Changing a minibinder against a BON domain-containing protein

The surface this binder covers is a stretch of mostly nonpolar side chains, bordered by charged ones, on a BON domain-containing protein from Rhodospirillales. The binder has 73 residues and three helices. All structures and binding outcomes here come from computation, and none has been measured.

Target sequence: MRRLALLLALLVAACQGAEPAKPVVTTQDRPRAVANRDDVLKNVVARKITDADRAAFRAVTVEVWGGHVVLMGAVVKPEQRRRAEQAARAVEGVGSIANELVLAELPALEFFRPDFAREDAVRRQLGLEGKAGLIVRVINGVAFLIGGGTPEAAAQLKADAGEVEGIKWVVTHIVQP

Starting binder: NLEERFQEMKERARELARRYKAKGKNDENEDPGQEALRELVEEFLRENGIDDPELRAYYREYFIYFLKYLLFQ

Predicted structure:
């Protein structure tokens, strides 16, 4: 009896294919109309911030998911964090703002550009190649994961992204739509 | 002078960041070192006679996000 049960378990595993073990991480995409509005909001917010002070905000990256704005990167002074947030909040259609800006020294601002190679590596790690549902930004070794999903999905995405070489920290903004 | 004391505080923040980075990325603490740094900032404010509420708020906010920057290095 025990040997027959082991054989059945082996057969089931073989029939299910080569990739066992890890659970499928489920993210939730947004409706196309919402994604379109988010793209417009992203561009408007980024322009508003840049127009307020091009030099001060040269290291700011903006993303929008479902009207939730995330400000990433660095500025030099506390009032610049507030000014960037105020510029974003002034844009019609912004639902909420997460201000993830840190205060860096001026010479360090050059390191706060998006790291497209590591963004691609994180996307591959998460199985997201060619998919637009989850926003992935990597800035100064910090991976930002923005999208829709459960807390369990967010925890798994955070753990998986943290395994990528060169990722120092992972920040998630994963909400249930 | 105050500028020198401010630079000394930045060096203390760097020391604190090195300590908390050594604990590793597996720590679930989202804001490591902030409690310890807050205590150092309050000491800095007191020792330098900084009583203006806006200036105290400036230094508190500065070091919150300066430490986060240091931890991300």
């Amino acid at each position: 009896m025990r040997r027959l049960a082991l054989l059945l378990a082996l057969l089931v595993a073989a029939c299910q294919g080569a990739e066992p073990a890890k659970p499928v991480v489920t993210t939730q995409d947004r409706p196309r109309a919402v994604a379109n509005r988010d793209d417009v909001l992203k561009n408007v917010v980024a322009r508003k911030i840049t127009d307020a002070d091009r030099a001060a905000f040269r290291a700011v990256t903006v993303e929008v998911w479902g009207g939730h704005v995330v400000l990433m990167g660095a500025v030099v002074k506390p009032e610049q964090r507030r000014r960037a947030e105020q510029a974003a909040r002034a844009v019609e259609g912004v639902g909420s703002i997460a201000n993830e800006l840190v205060l860096a020294e001026l010479p360090a601002l050059e390191f706060f550009r998006p790291d497209f190679a590591r963004e691609d590596a994180v996307r591959r790690q998460l199985g997201l190649e060619g998919k637009a549902g989850l926003i992935v930004r990597v800035i100064n070794g910090v991976a930002f994961l923005i999208g829709g999903g459960t807390p369990e999905a967010a925890a798994q995405l955070k753990a998986d992204a943290g395994e990528v070489e060169g990722i120092k920290w992972v920040v998630t903004h994963i909400v249930q739509p | 002078n105050l500028e020198e004391r401010f630079q000394e505080m930045k060096e203390r923040a760097r020391e604190l960041a090195r300590r908390y980075k050594a604990k590793g990325k597996n720590d679930e603490n989202e804001d490591p070192g902030q409690e310890a740094l807050r205590e150092l900032v309050e000491e800095f404010l007191r020792e330098n006679g900084i009583d203006d509420p806006e200036l105290r708020a400036y230094y508190r906010e500065y070091f919150i996000y300066f430490l986060k920057y240091l931890l991300f290095q």

At the start, the binder's third helix runs from the target's P78, R81 and R82, across V102, L103 and F112, to V142 and W169. From the first helix, binder K10 and R14 form salt bridges with target E105. Each mutant is made from the best design so far and compared with it, and every change is to the binder.

Binder K10 pairs with target E105, P32 rests on target W169, and E61 touches target P78 while pairing with R81 and R82. How does K10→L + P32→Y + E61→D look for binding?

Prediction: Poor; binding deteriorates sharply. The mutant cannot be placed reliably on the target. Leucine cannot form a salt bridge, aspartate has less reach than glutamate, and tyrosine alters a loop, so any of the changes could be responsible.

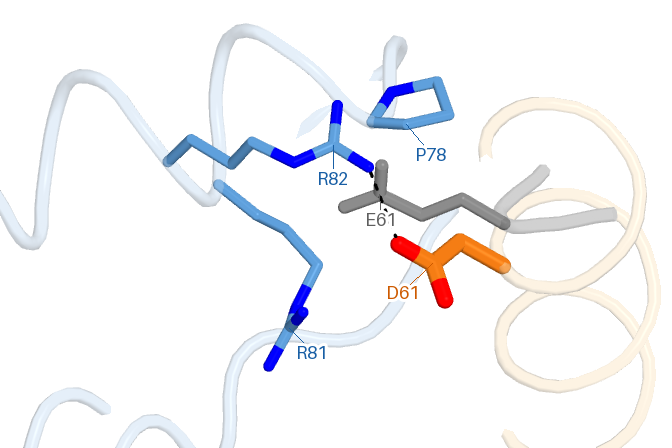
Binder E61→D beside target P78, R81 and R82, with the old side chain gray, the new one orange and the target's residues blue. Each close-up shows one of several predicted models, with close polar atoms joined by dashes; the text goes by what most predictions agree on, which may be fewer bonds.

Binder R12, in the first helix, has no lasting contact with the target. Does R12→K do anything to binding at all?

Prediction: Yes, it strengthens it, and this becomes the best design so far. K12 stays off the target too. Elsewhere, binder D31 gains contact with target W169, F66 with L103, and K68 forms a salt bridge with E100. Binder E61 loses its pairing with target R81, and F72 leaves V102. The benefit is presumably indirect, perhaps a small adjustment in how the helices sit.

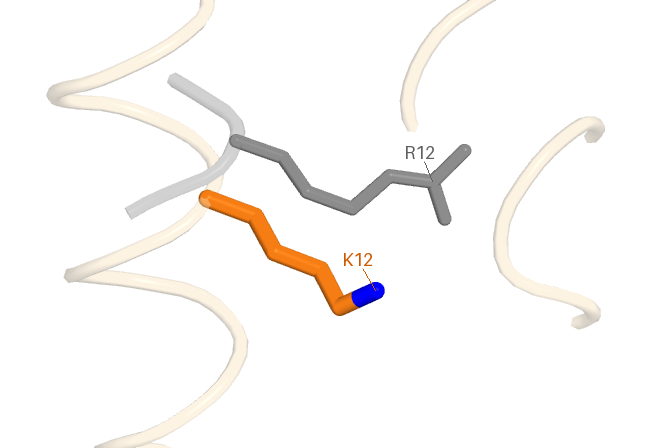
Binder R12→K, with no target residue close enough to draw.

Binder P32 lies against target W169, F66 against L103, and Y69 against V102, L103, A104 and F112. Does the design bind worse after P32→A + F66→D + Y69→H?

Prediction: Yes, it binds much worse, and no dependable bound arrangement emerges. Putting charged and more polar groups against a nonpolar patch is a likely cause, though the proline's loss may contribute.

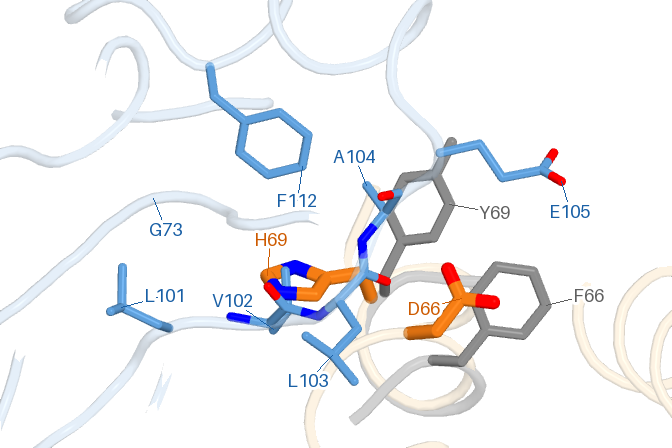
Binder F66→D + Y69→H, overlaid near target V102, L103, A104, E105 and F112.

Binder E30 grazes target W169, E35 in the second helix makes no regular contact, and F72 sits on target V142 and W169. How would you characterise the impact of E30→Q + E35→A + F72→R on the bound state?

Prediction: The bound state is strongly destabilised. The binder shifts, and none of the new residues holds a contact. Binder D31 and P32 come off target W169, and F66 off L103. Losing the hold around W169 may explain the drop, but no single change can be blamed.

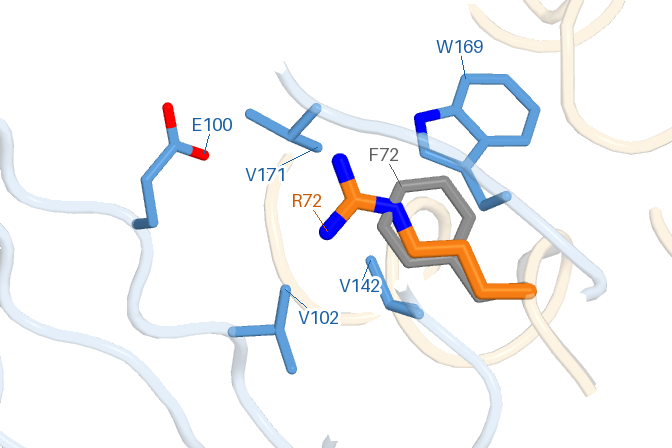
Binder F72→R near target E100, V102, V142, W169 and V171.

Binder K23, in a loop, and L40, in the second helix, stay clear of the target, while F72 lies on target V142 and W169. Is K23→L + L40→M + F72→R an improvement on the best design so far?

Prediction: Yes, an improvement, and all three changes are carried forward. L23 and M40 remain off the interface, and binder K68 loses its salt bridge with target E100. R72 keeps the contacts with target V142 and W169, plausibly because arginine's long chain and flat tip can lie against such side chains. Arginine here therefore need not harm binding, although the credit cannot be divided among the changes.

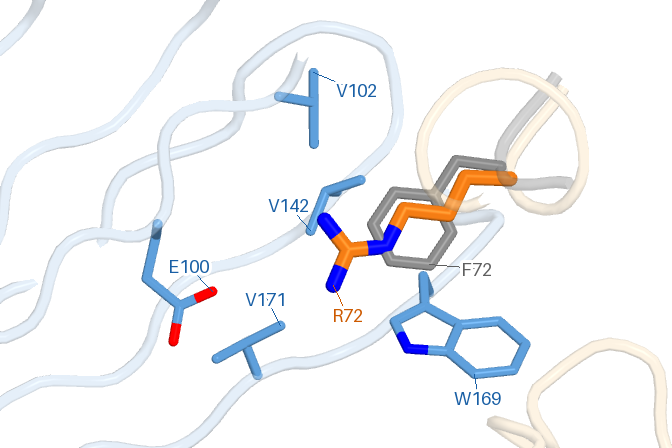
Binder F72→R alongside target E100, V102, V142, W169 and V171.

Binder R46 and D51 have no settled target contacts, and Y58 in the third helix covers target P78. How does R46→E + D51→E + Y58→D look for binding?

Prediction: Poor; binding falls off steeply. In a shifted complex, D58 touches target P78 and E79 and pairs with R82. Binder E54 also pairs with R82 and F6 reaches P78, but E61 loses both those partners and D31 leaves target W169. The new salt bridges apparently cannot make up for what is lost.

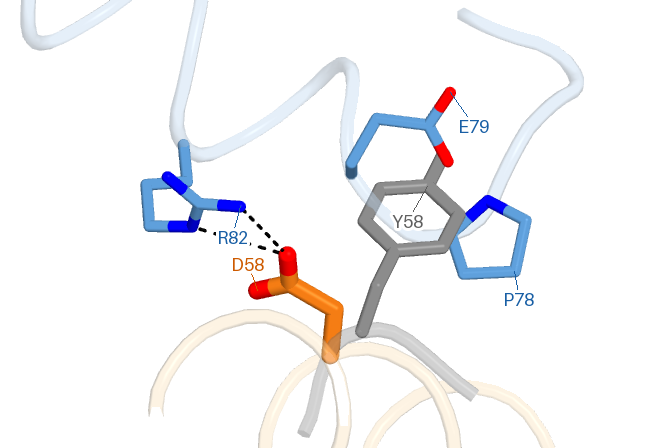
Binder Y58→D, overlaid near target P78, E79 and R82.

Binder F63 belongs to the third helix but has no persistent target contact. Does F63→M do anything to binding?

Prediction: Yes, it weakens it greatly. M63 makes no contact either, so the interface offers no explanation. The ring may support the binder's own core, keeping the binding helix in place.

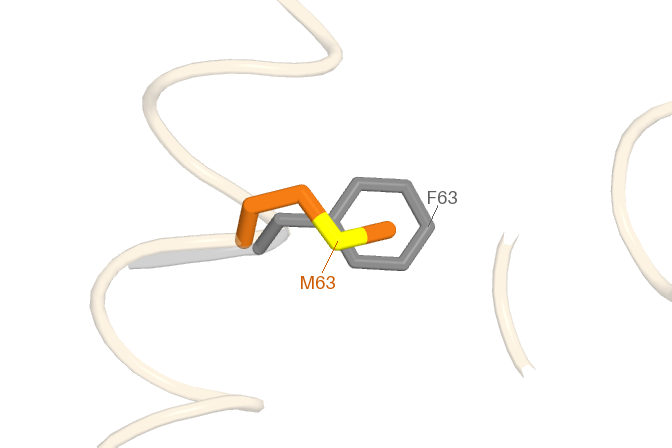
Binder F63→M, with no target residue near enough to show.

In the binder's long loop, E30 brushes target W169 and D31 rests against it. Binder Y69 covers target V102, A104 and F112. Is this a worse binder after E30→D + D31→N + Y69→E?

Prediction: Yes, it binds far worse. The binder adopts a different placement, with none of the new residues in steady contact. A charged glutamate probably suits the nonpolar site poorly, though the loop changes may also matter.

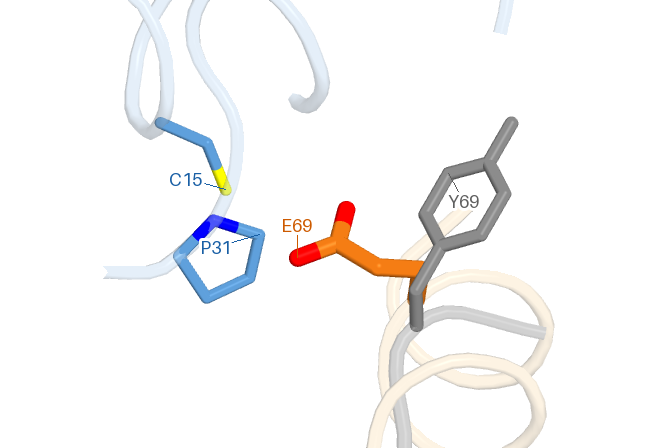
Binder Y69→E in an overlay with target C15 and P31.

Binder Y62 touches target P78 and L103, Y69 touches V102, A104 and F112, and the terminal Q73 hydrogen-bonds to target N140. What is the impact of Y62→N + Y69→N + Q73→Y on the bound state?

Prediction: The bound state is destabilised. N62 keeps its partners, while N69 retains target V102 and hydrogen-bonds to the L103 backbone but gives up A104 and F112. Y73 spreads over target V102, F112, N140 and V142, perhaps partly replacing the missing ring. Binder K10 also loses its salt bridge with target E105, and binder E11 comes close to that like charge, which may add to the cost.

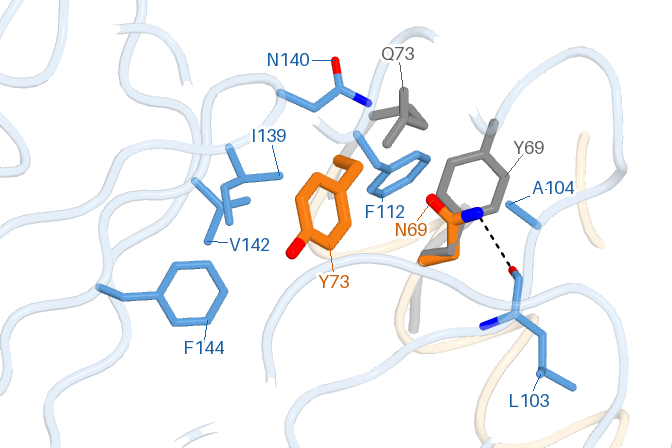
Binder Y69→N + Q73→Y among target L103, A104, F112, N140 and V142.

Binder N29 skims target G162, I167, K168 and W169. Binder Y58 and Y62 both meet target P78, with Y62 also on L103. Does N29→I + Y58→F + Y62→F improve on the best design so far?

Prediction: No, a large step backward, with no trustworthy model of the complex. Both rings survive, so the missing hydroxyls or the nonpolar residue in the loop could be at fault; the contacts do not settle which.

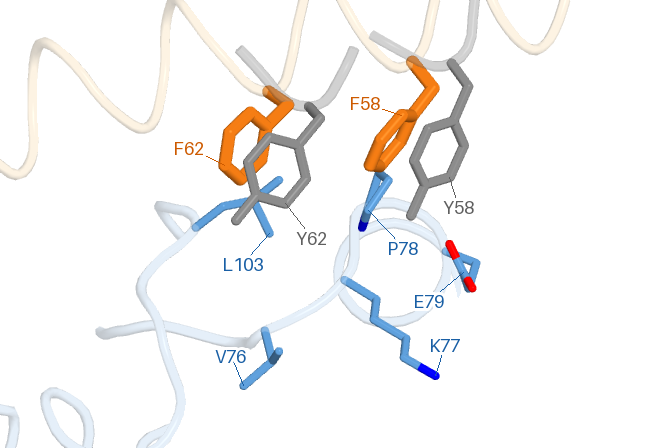
Binder Y58→F + Y62→F, overlaid near target V76, P78, E79 and L103.

Binder Y58 lays its ring against target P78. How does Y58→D alone look for binding?

Prediction: Poor; binding deteriorates severely, and the binder finds no reliable position. Aromatic rings stack well on proline, whereas aspartate offers little nonpolar surface and brings a negative charge near target E79. This change could by itself account for the earlier loss with R46→E + D51→E + Y58→D.

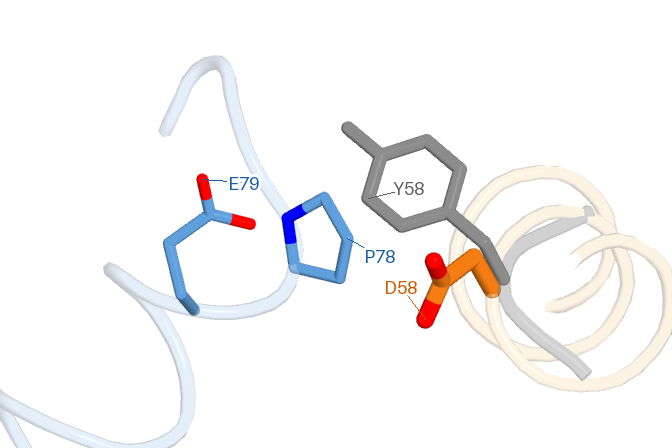
Binder Y58→D, overlaid beside target P78 and E79.

Binder E61 touches target P78 and pairs with R82, and Y62 touches P78 and L103. Binder Y65 lies on target R81, V102 and L103, with a hydrogen bond to R81 and a backbone-to-backbone one to L103. Does E61→L + Y62→W + Y65→F affect binding?

Prediction: Yes, it weakens it drastically. The binder moves to another surface, where L61 meets target W65 and P177, W62 meets G95, and F65 meets the target's W65, H68 and V175. Removing a charge and a hydroxyl while adding bulk probably spoils the fit around the target's arginines.

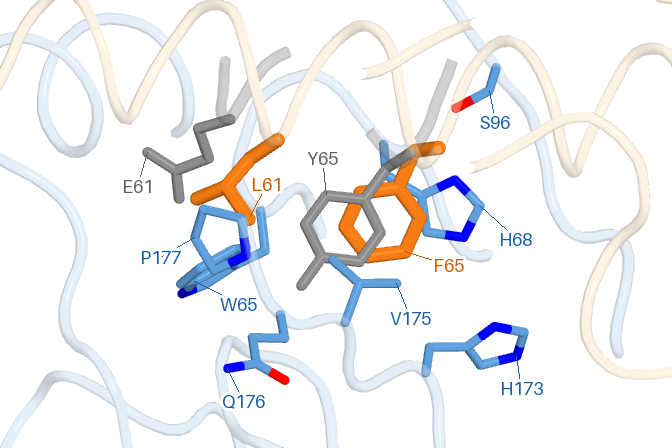
Binder E61→L + Y65→F, overlaid near target W65, H68, V175 and P177.

Binder D51 sits in a loop with no regular target partner. Does the design bind worse after D51→E?

Prediction: No, it binds about the same, and the change is not kept. E51 preserves the charge and stays off the target, which likely explains the tolerance.

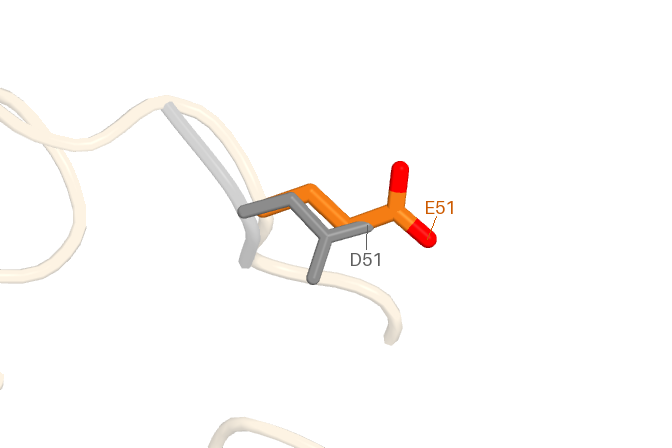
Binder D51→E, with no target residue within drawing range.

Binder E15, in the first helix, holds no contact with the target. How would you characterise the impact of E15→A on the bound state?

Prediction: The bound state is greatly destabilised. A15 has no target partner, yet the binder shifts: D31 leaves target W169, F66 leaves L103, and K68 leaves V102. The glutamate may help organise the binder internally, though the contacts cannot show this.

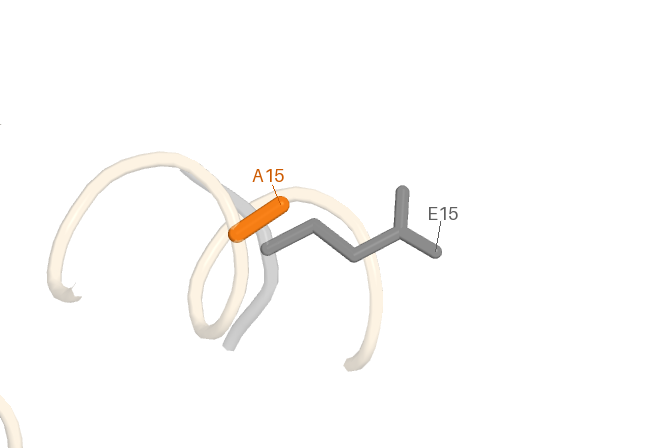
Binder E15→A, with no target residue close enough to appear.

Binder I50 is a loop residue without a lasting target contact. Is I50→V an improvement on the best design so far?

Prediction: No, roughly equal, so isoleucine stays. V50 is also off the interface, and a slightly smaller branched side chain seems to serve as well.

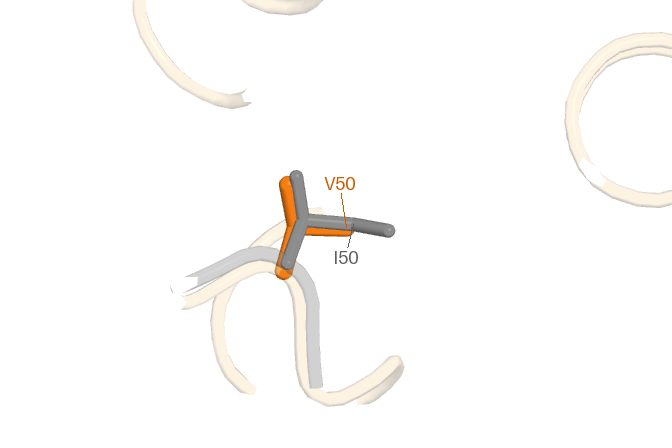
Binder I50→V, with no target residue nearby to draw.

Binder K25 has no steady partner in the current design, Y62 rests on target P78 and L103, and R72 on V142 and W169. How does K25→R + Y62→M + R72→K look for binding?

Prediction: Poor; binding is much weaker, with no credible placement on the target. Flat groups are lost at both ends of the binding helix, which may matter, but the changes are not tested separately.

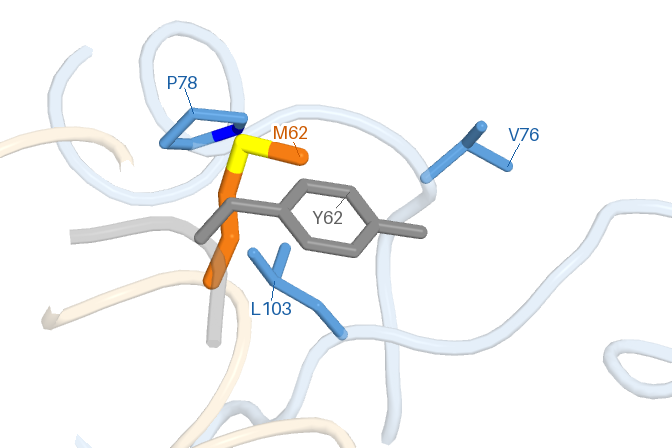
Binder Y62→M, overlaid near target V76, P78 and L103.

Binder R5, early in the first helix, makes no consistent target contact. Does R5→E do anything to binding at all?

Prediction: Not really, it is neutral and is not adopted. E5 stays away from the target too, presumably too far for the reversed charge to matter.

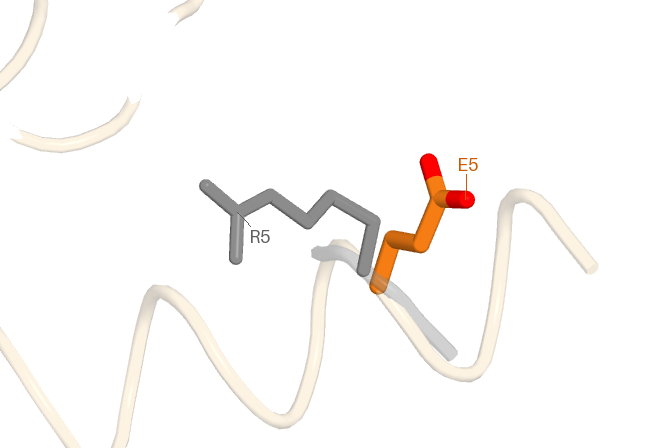
Binder R5→E, with no target residue in range to show.

Binder K10 lies against target E105 in a salt bridge, K25 has no fixed partner, and F66 touches target L103. Is this a worse binder after K10→M + K25→P + F66→Y?

Prediction: Yes, it binds far worse. The binder shifts, M10 only grazes target E105, and Y66 lies against E105 instead of L103. P25 makes no contact, and binder K68 leaves target V102. The lost charge pairing is a plausible cause, as is proline's constraint on the loop or the added hydroxyl.

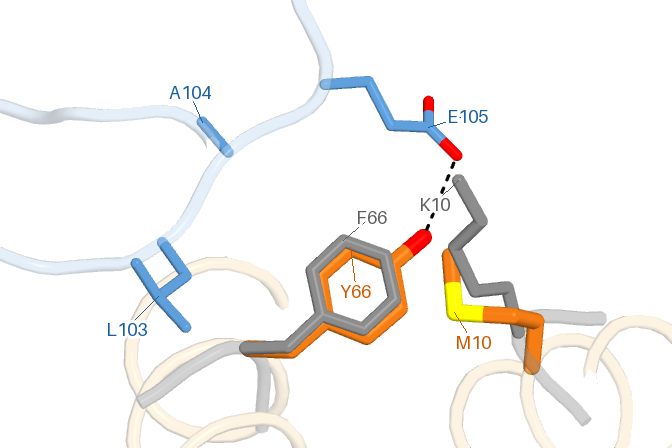
Binder K10→M + F66→Y near target L103, A104 and E105.

The best design overall carries R12→K + K23→L + L40→M + F72→R. It is predicted to bind far better than the starting design, with a confidently modelled interface.

Final binder: NLEERFQEMKEKARELARRYKALGKNDENEDPGQEALREMVEEFLRENGIDDPELRAYYREYFIYFLKYLLRQ

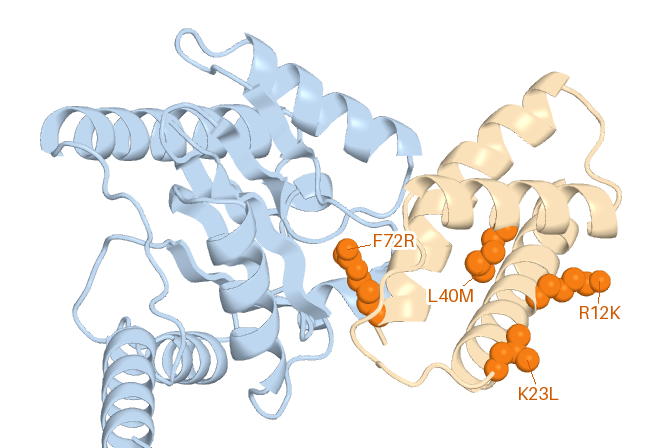
The final complex, with the target pale blue, the binder pale orange and the side chains that differ from the start as orange spheres.

For this target, the predictions favor a helix rich in aromatic side chains: binder Y58 and Y62 on target P78, Y65 on R81, V102 and L103, F66 on L103, and Y69 on V102, A104 and F112. Only position 58 is tested alone, so the case for the others rests on contacts and combined changes. Around this strip they favor complementary charges, with binder K10 and R14 facing target E105 and E61 facing R82. At the far end, arginine can replace phenylalanine at binder position 72 against target V142 and W169, with binder D31 also on W169 and Q73 hydrogen-bonding to N140.

The predictions argue against acidic residues in place of the binder's rings at 58, 66 and 69, and against removing the charges at 10 and 61. They also favor keeping binder F63 and E15, which appear to matter without touching the target.